# Mutating a minibinder against an IraD/Gp25-like protein

The target is an IraD/Gp25-like domain-containing protein from Hyphomicrobiales.

Target sequence: MVQIDYLHWQHKVTLGANAAWGEIAVGLDDLHQAVRIIVLTPKRSVPTEPEKFCDALDYIDRPPAVAIPAIKRAVWDAITLWEPRIVLDGIEAEMVDLAHYAITISWHPVEGVLKEIQRTKVLLQEAA

Starting binder: SSKKKEELLKKIEEIVPEEKILAFERLLDKIESDEDVDFFSEALDKYPGNFNEVMFEVNLRLN

In silico complex, binder last:
Amino acid sequence: MVQIDYLHWQHKVTLGANAAWGEIAVGLDDLHQAVRIIVLTPKRSVPTEPEKFCDALDYIDRPPAVAIPAIKRAVWDAITLWEPRIVLDGIEAEMVDLAHYAITISWHPVEGVLKEIQRTKVLLQEAA
Amino acid sequence: SSKKKEELLKKIEEIVPEEKILAFERLLDKIESDEDVDFFSEALDKYPGNFNEVMFEVNLRLN
Repeated sequence: MVQIDYLHWQHKVTLGANAAWGEIAVGLDDLHQAVRIIVLTPKRSVPTEPEKFCDALDYIDRPPAVAIPAIKRAVWDAITLWEPRIVLDGIEAEMVDLAHYAITISWHPVEGVLKEIQRTKVLLQEAA
Repeated sequence: SSKKKEELLKKIEEIVPEEKILAFERLLDKIESDEDVDFFSEALDKYPGNFNEVMFEVNLRLN
């Protein structure tokens, strides 16, 4: 009984390590998507969690000298608080058109042997 | 200078938690001026124990 459960557990651990290619790729894709969701989802869009997510969109209609620091602050704080599985390496923000900002979020996973920088790109703009 | 950068690297390795050292070292590698090295070192003193805020402040200055 216990040996069967132990063997099954040991098999999962071994597959996780040796078959990590598929789980690593899916895990990184999930992290990229989680980061995009955090950045693009306004605070108070979930009534029971009014502080969750990010208010970066509030600043896109401000002058760039004001907008860029505010966007970086909002994005940095939201990711730090709501995505604990990553470590931020940096955030770059650039106005690509009026009220349109390209954000590049550089991060690496907290867990893992190789800590290759991942870059998540998000376009902040108002919905039409 | 390379001497100031080396001193800052030693400070980072001594006081920054293991899980954040890589991000701090990558940020230091981007620095080319003694003024920016001093800013980074001063940020570590300004926010003792708040390494995320140090990273943000230096990132904002450099990017």

All structures and binding outcomes described here are computed predictions, and none has been measured.

## Round 1: Met55Ala

In the starting binder, the first reference, Met55 of helix 4 rests against target Trp76 and Asp89. Alanine ranks better and becomes the reference. It keeps only the Trp76 contact, while binder Asn52 gains a backbone hydrogen bond to that tryptophan. A smaller side chain may let the helix settle against the bulky ring.

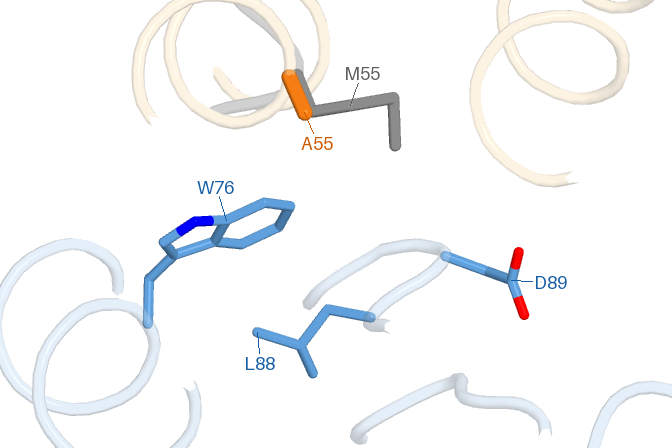
Met55Ala beside target Trp76, Leu88 and Asp89, with the old side chain gray, the new one orange and target residues blue. Each close-up shows one of several predicted models, with close polar atoms joined by dashes; only those that persist from model to model count as bonds in the text.

## Round 2: Asn59Trp

One turn along, binder Asn59 touches target Trp76 and Gly90 and hydrogen-bonds to the backbone of Ile91. Tryptophan scores far below the reference and is dropped. No reliable pose emerges; the large ring probably cannot reproduce the short amide's fit.

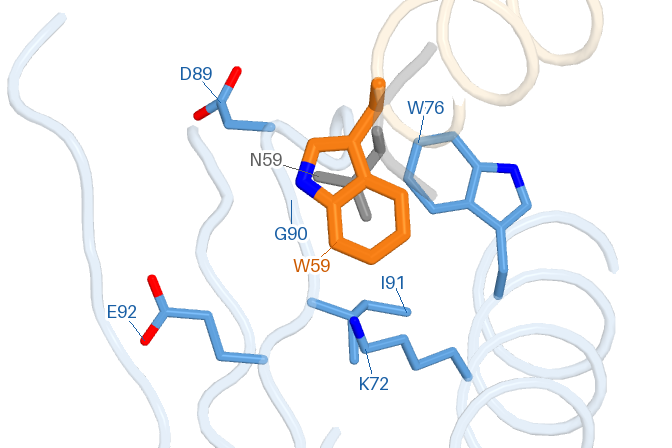
Asn59Trp with target Lys72, Trp76 and Asp89 through Glu92.

## Round 3: Lys20Met

Lys20, in binder helix 2, has no stable contact with the target. Methionine ranks about level with the reference and is not kept. It finds no steady partner either, which may explain the indifference.

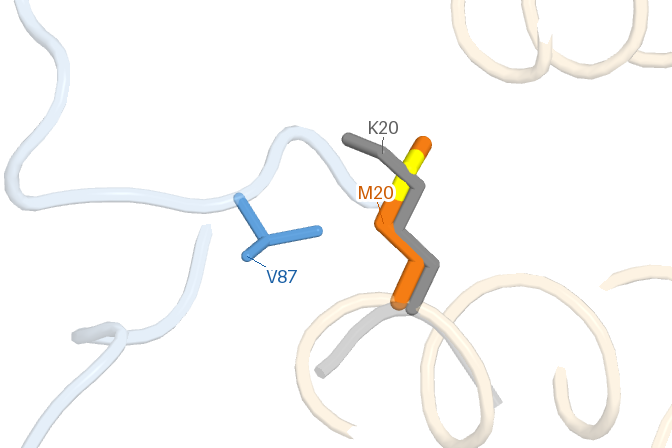
Lys20Met near target Val87.

## Round 4: Glu19Gly

Neighboring binder residue Glu19 only grazes target Val87 and His108. The ranking is essentially unchanged, and the reference stands. Glycine makes the same marginal contacts, suggesting that the carboxylate contributes little.

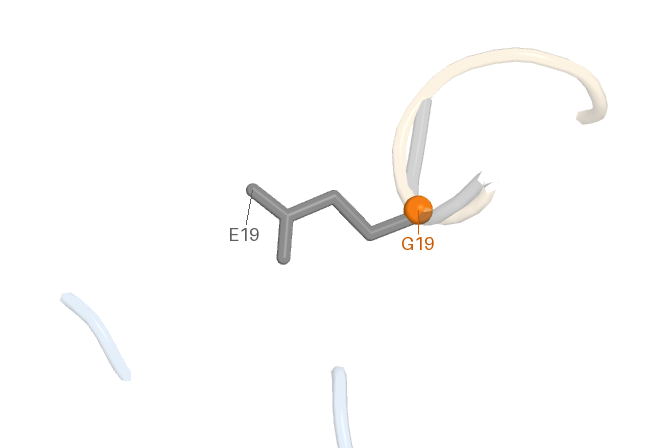
Glu19Gly, with no target residue close enough to draw.

## Round 5: Glu53Met

Glu53 of binder helix 4 forms a salt bridge with target Arg73. The mutant underperforms badly in silico, so glutamate stays. Methionine merely brushes the arginine, and the lost charge pairing is the likely cost.

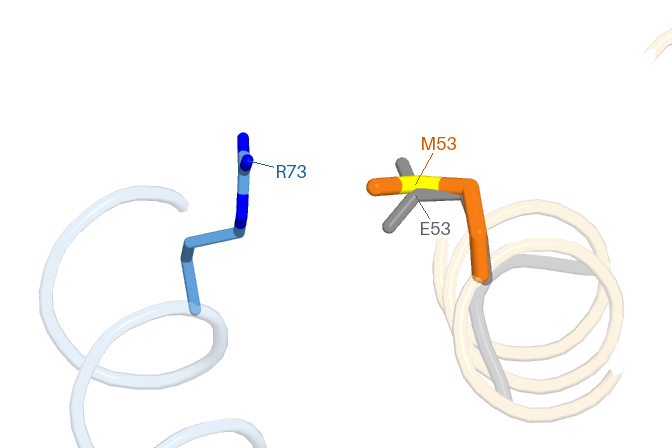
Glu53Met opposite target Arg73.

## Round 6: Arg26Glu + Ala55Phe + Phe56Glu

From binder helix 2, Arg26 forms a salt bridge with target Asp89, hydrogen-bonds to His108 and the Lys115 backbone, and leans on Ile117. Binder Ala55 and Phe56 both touch target Trp76, with Phe56 also covering Lys72 and Arg73.

The combination ranks far worse and is discarded. It yields no dependable pose. Repulsion from target Asp89, crowding at position 55 and lost aromatic packing are all plausible, but cannot be separated here.

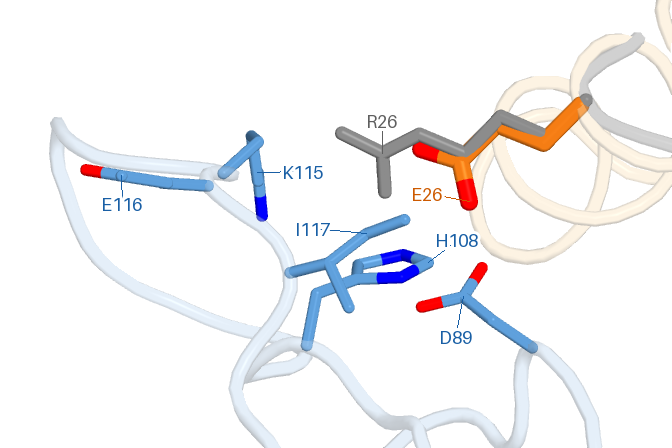
Arg26Glu laid onto the earlier pose, with target Asp89, His108 and Lys115 through Ile117.

## Round 7: Asn52Met

Asn52, in binder helix 4, has a backbone hydrogen bond to target Trp76 and lies against Thr80. Methionine scores far below the reference and is rejected. Its pose is uncertain, though the result suggests that a long nonpolar chain is ill suited here.

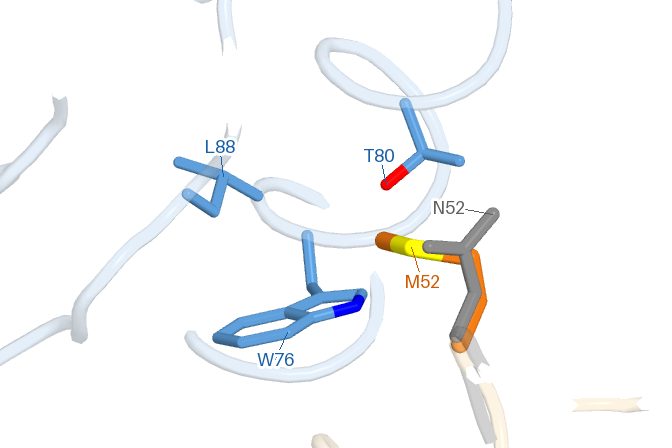
Asn52Met laid onto the earlier pose, with target Trp76, Thr80 and Leu88.

## Round 8: Leu60Ser

Binder Leu60, late in helix 4, contacts target Pro69. Serine outperforms the reference in silico and is carried forward. It has no steady target contact itself. However, binder Asn52 exchanges its backbone bond for hydrogen bonds to target Trp76 and Thr80, and binder Asn63 gains a backbone hydrogen bond to target Lys72. Removing the leucine may let these polar groups align.

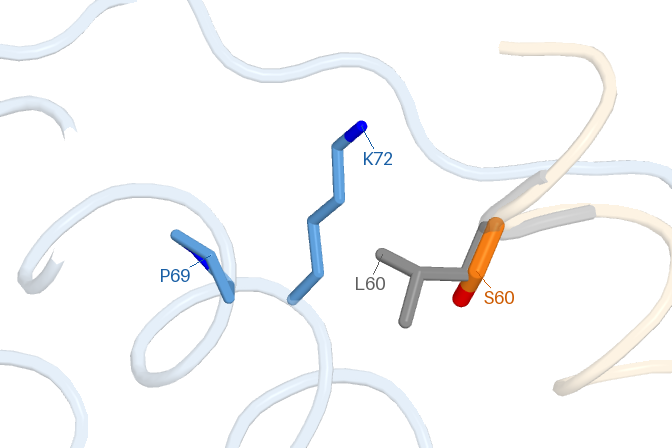
Leu60Ser near target Pro69 and Lys72.

## Round 9: Asn52Gln + Phe56Tyr + Asn59Trp

All three binder residues meet target Trp76. Asn52 also engages the target's Thr80, Phe56 its Lys72 and Arg73, and Asn59 its Gly90 and Ile91. The variant ranks far worse, leaving the reference in place.

The pose shifts. Gln52 hydrogen-bonds to target Asp77 and Thr80, Tyr56 loses target Lys72, and Trp59 bonds to the target backbone at Leu88 instead of Ile91. Meanwhile binder Leu22 leaves target His108 and Lys115, and binder Arg26 loses its salt bridge. Together, the larger side chains seem to gain contacts at the expense of helix 2.

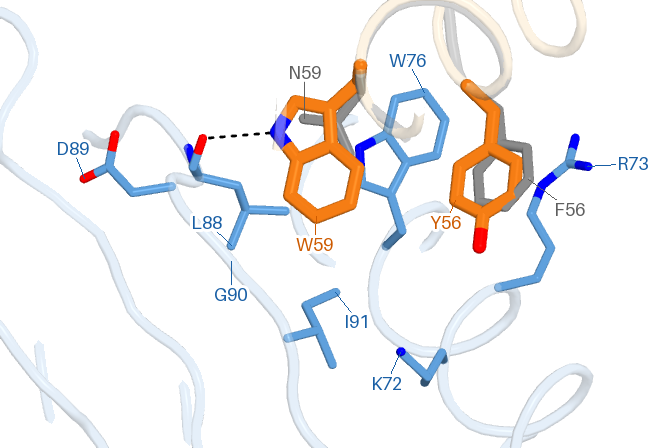
Asn59Trp and Phe56Tyr, with the old binder laid onto the new pose, near target Lys72, Arg73, Trp76 and Leu88 through Ile91.

## Round 10: Asn59Asp

Binder Asn59 still sits against target Trp76 and Gly90, bonded to the Ile91 backbone. Aspartate scores on a par with the reference, which is retained. The contacts all persist, so size and hydrogen bonding appear to matter more here than charge.

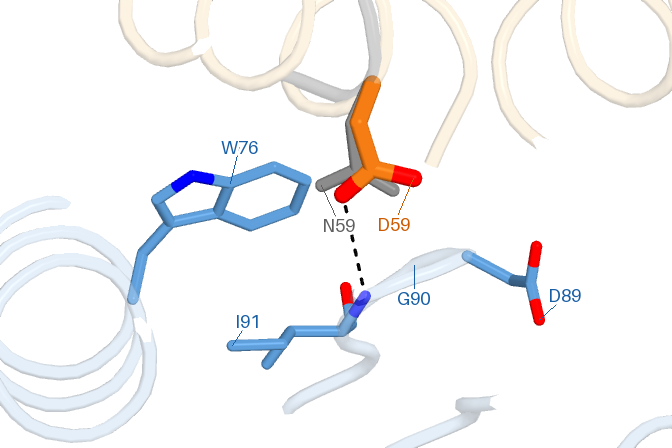
Asn59Asp with target Trp76, Asp89, Gly90 and Ile91.

## Round 11: Phe24Gly + Ala55Ile + Arg61Tyr

Binder Phe24 (helix 2) and Arg61 (helix 4) lack stable target contacts, while Ala55 touches target Trp76. This set underperforms heavily in silico and is abandoned.

Positions 24 and 61 remain unengaged, and Ile55 additionally reaches target Asp89. Among other changes, binder Glu53 approaches the like charge of target Asp77, binder Asn59 loses target Trp76, and binder Asn63 loses its backbone bond. Renewed bulk at 55 may displace the helix, or glycine may weaken the fold; neither is isolated.

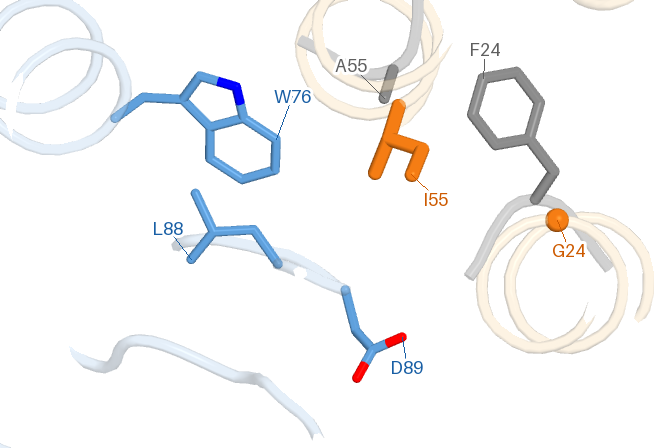
Ala55Ile and Phe24Gly, with target Trp76, Leu88 and Asp89.

## Round 12: Lys20Met

Binder Lys20 still has no steady target partner in the reference, which now carries Ser60. This time methionine ranks worse, and lysine stays. Met20 skims target Val87, while distant binder Asn63 loses its contacts with target Lys72 and Glu92. The local contacts do not explain that link, but a mutation's effect can evidently vary with its background.

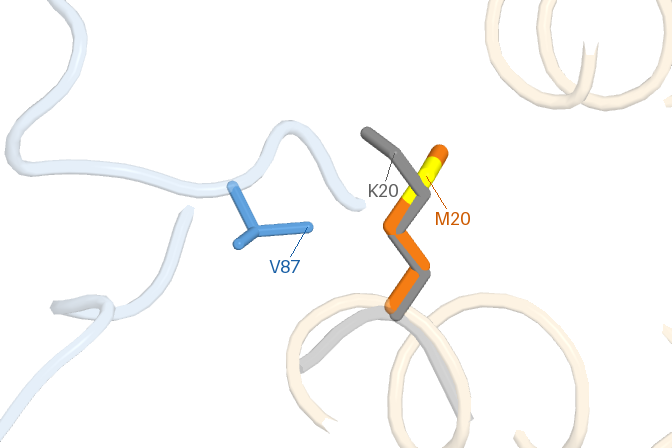
Lys20Met beside target Val87.

## Round 13: Leu22His

Leu22 of binder helix 2 nestles against target His108 and Lys115. Histidine scores far below the reference and is set aside. The binder cannot be placed with confidence; a polar ring probably substitutes poorly for leucine's nonpolar packing.

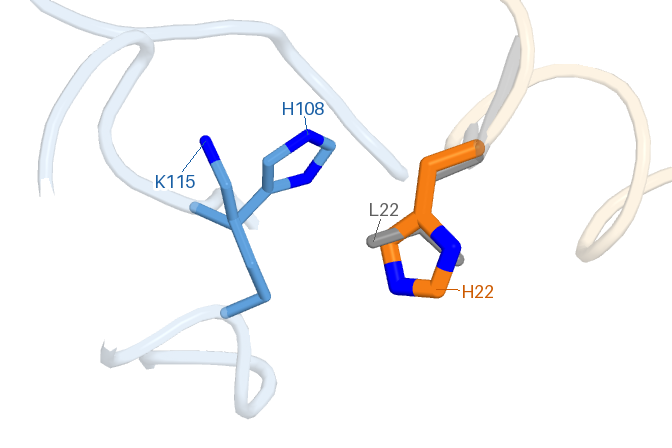
Leu22His laid onto the earlier pose, with target His108 and Lys115.

## Round 14: Leu22Ile

The same leucine, against target His108 and Lys115, now becomes its isomer. Isoleucine ranks worse and is not adopted. It touches both residues, so the contacts offer no explanation. Branching nearer the backbone may suit the helix or the packing less well.

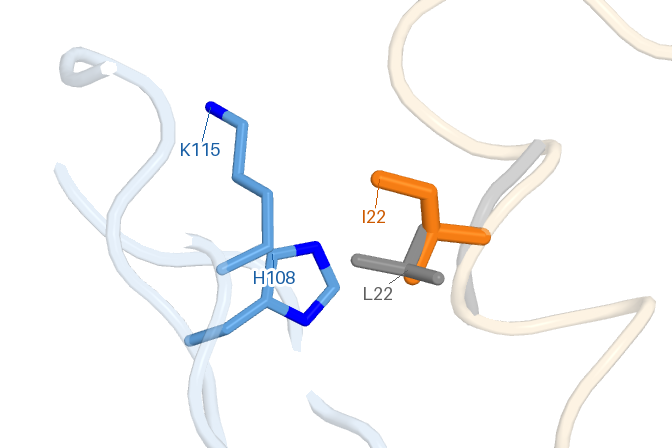
Leu22Ile with target His108 and Lys115.

## Round 15: Leu9Arg + Ser41Asp + Asn59Asp

Binder Leu9 (helix 1) and Ser41 (helix 3) make no lasting target contact, whereas Asn59 meets target Trp76, Gly90 and the Ile91 backbone. The trio scores above the reference and replaces it. Contacts are unchanged and do not explain the gain. Asn59Asp alone is neutral in round 10, which points to the other mutations or the combination, perhaps through the binder's fold or charge distribution.

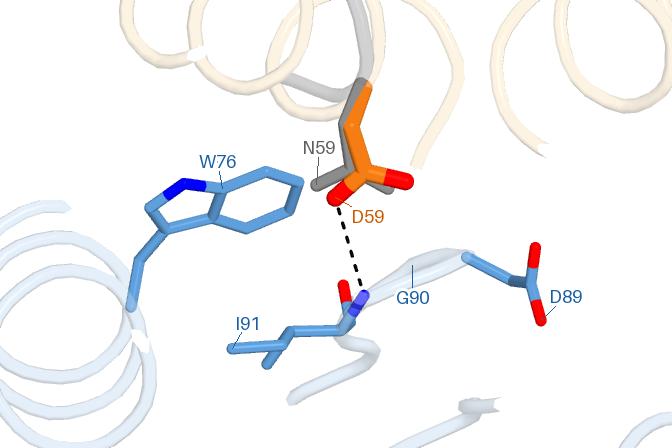
Asn59Asp beside target Trp76, Asp89, Gly90 and Ile91.

## Round 16: Arg26Ser

Binder Arg26 pairs with target Asp89 and also engages His108, Lys115 and Ile117. Serine ranks far worse, so arginine remains. Ser26 only brushes target Ile117, and a new contact between binder Ala23 and target Asp89 does not compensate. Short and neutral, serine presumably cannot replace the salt bridge and hydrogen bonds.

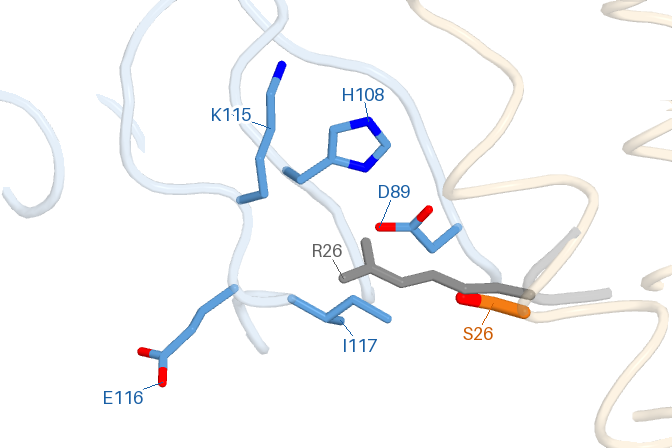
Arg26Ser with target Asp89, His108 and Lys115 through Ile117.

## The final design

The best design comes from round 15 and carries Leu9Arg + Ser41Asp + Met55Ala + Asn59Asp + Leu60Ser. It ranks far better than the start, and its interface is predicted with confidence.

Final binder: SSKKKEELRKKIEEIVPEEKILAFERLLDKIESDEDVDFFDEALDKYPGNFNEVAFEVDSRLN

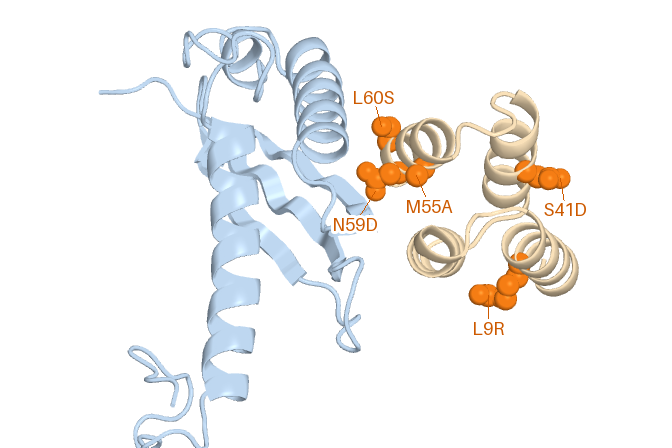
The final complex, with the target pale blue, the binder pale orange and side chains that differ from the start as orange spheres.

## What the target wants

The predictions favor a binder whose helix 4 fits closely around target Trp76. That means a short polar asparagine at 52, a small alanine at 55, and asparagine or aspartate at 59 to meet the target's Ile91 backbone. Binder Phe56 supplies aromatic packing, although it is never mutated alone, and Glu53 supplies a negative charge for target Arg73. Serine is preferred to leucine at 60, even though it gives up a contact.

On helix 2, the predictions favor leucine at 22, against target His108 and Lys115, and arginine at 26, whose length and charge suit target Asp89 and the nearby hydrogen-bond partners.

They disfavor breaking either salt bridge, replacing binder Leu22 with histidine or even isoleucine, and adding bulk around target Trp76, where extra local contacts can come with losses elsewhere in the interface.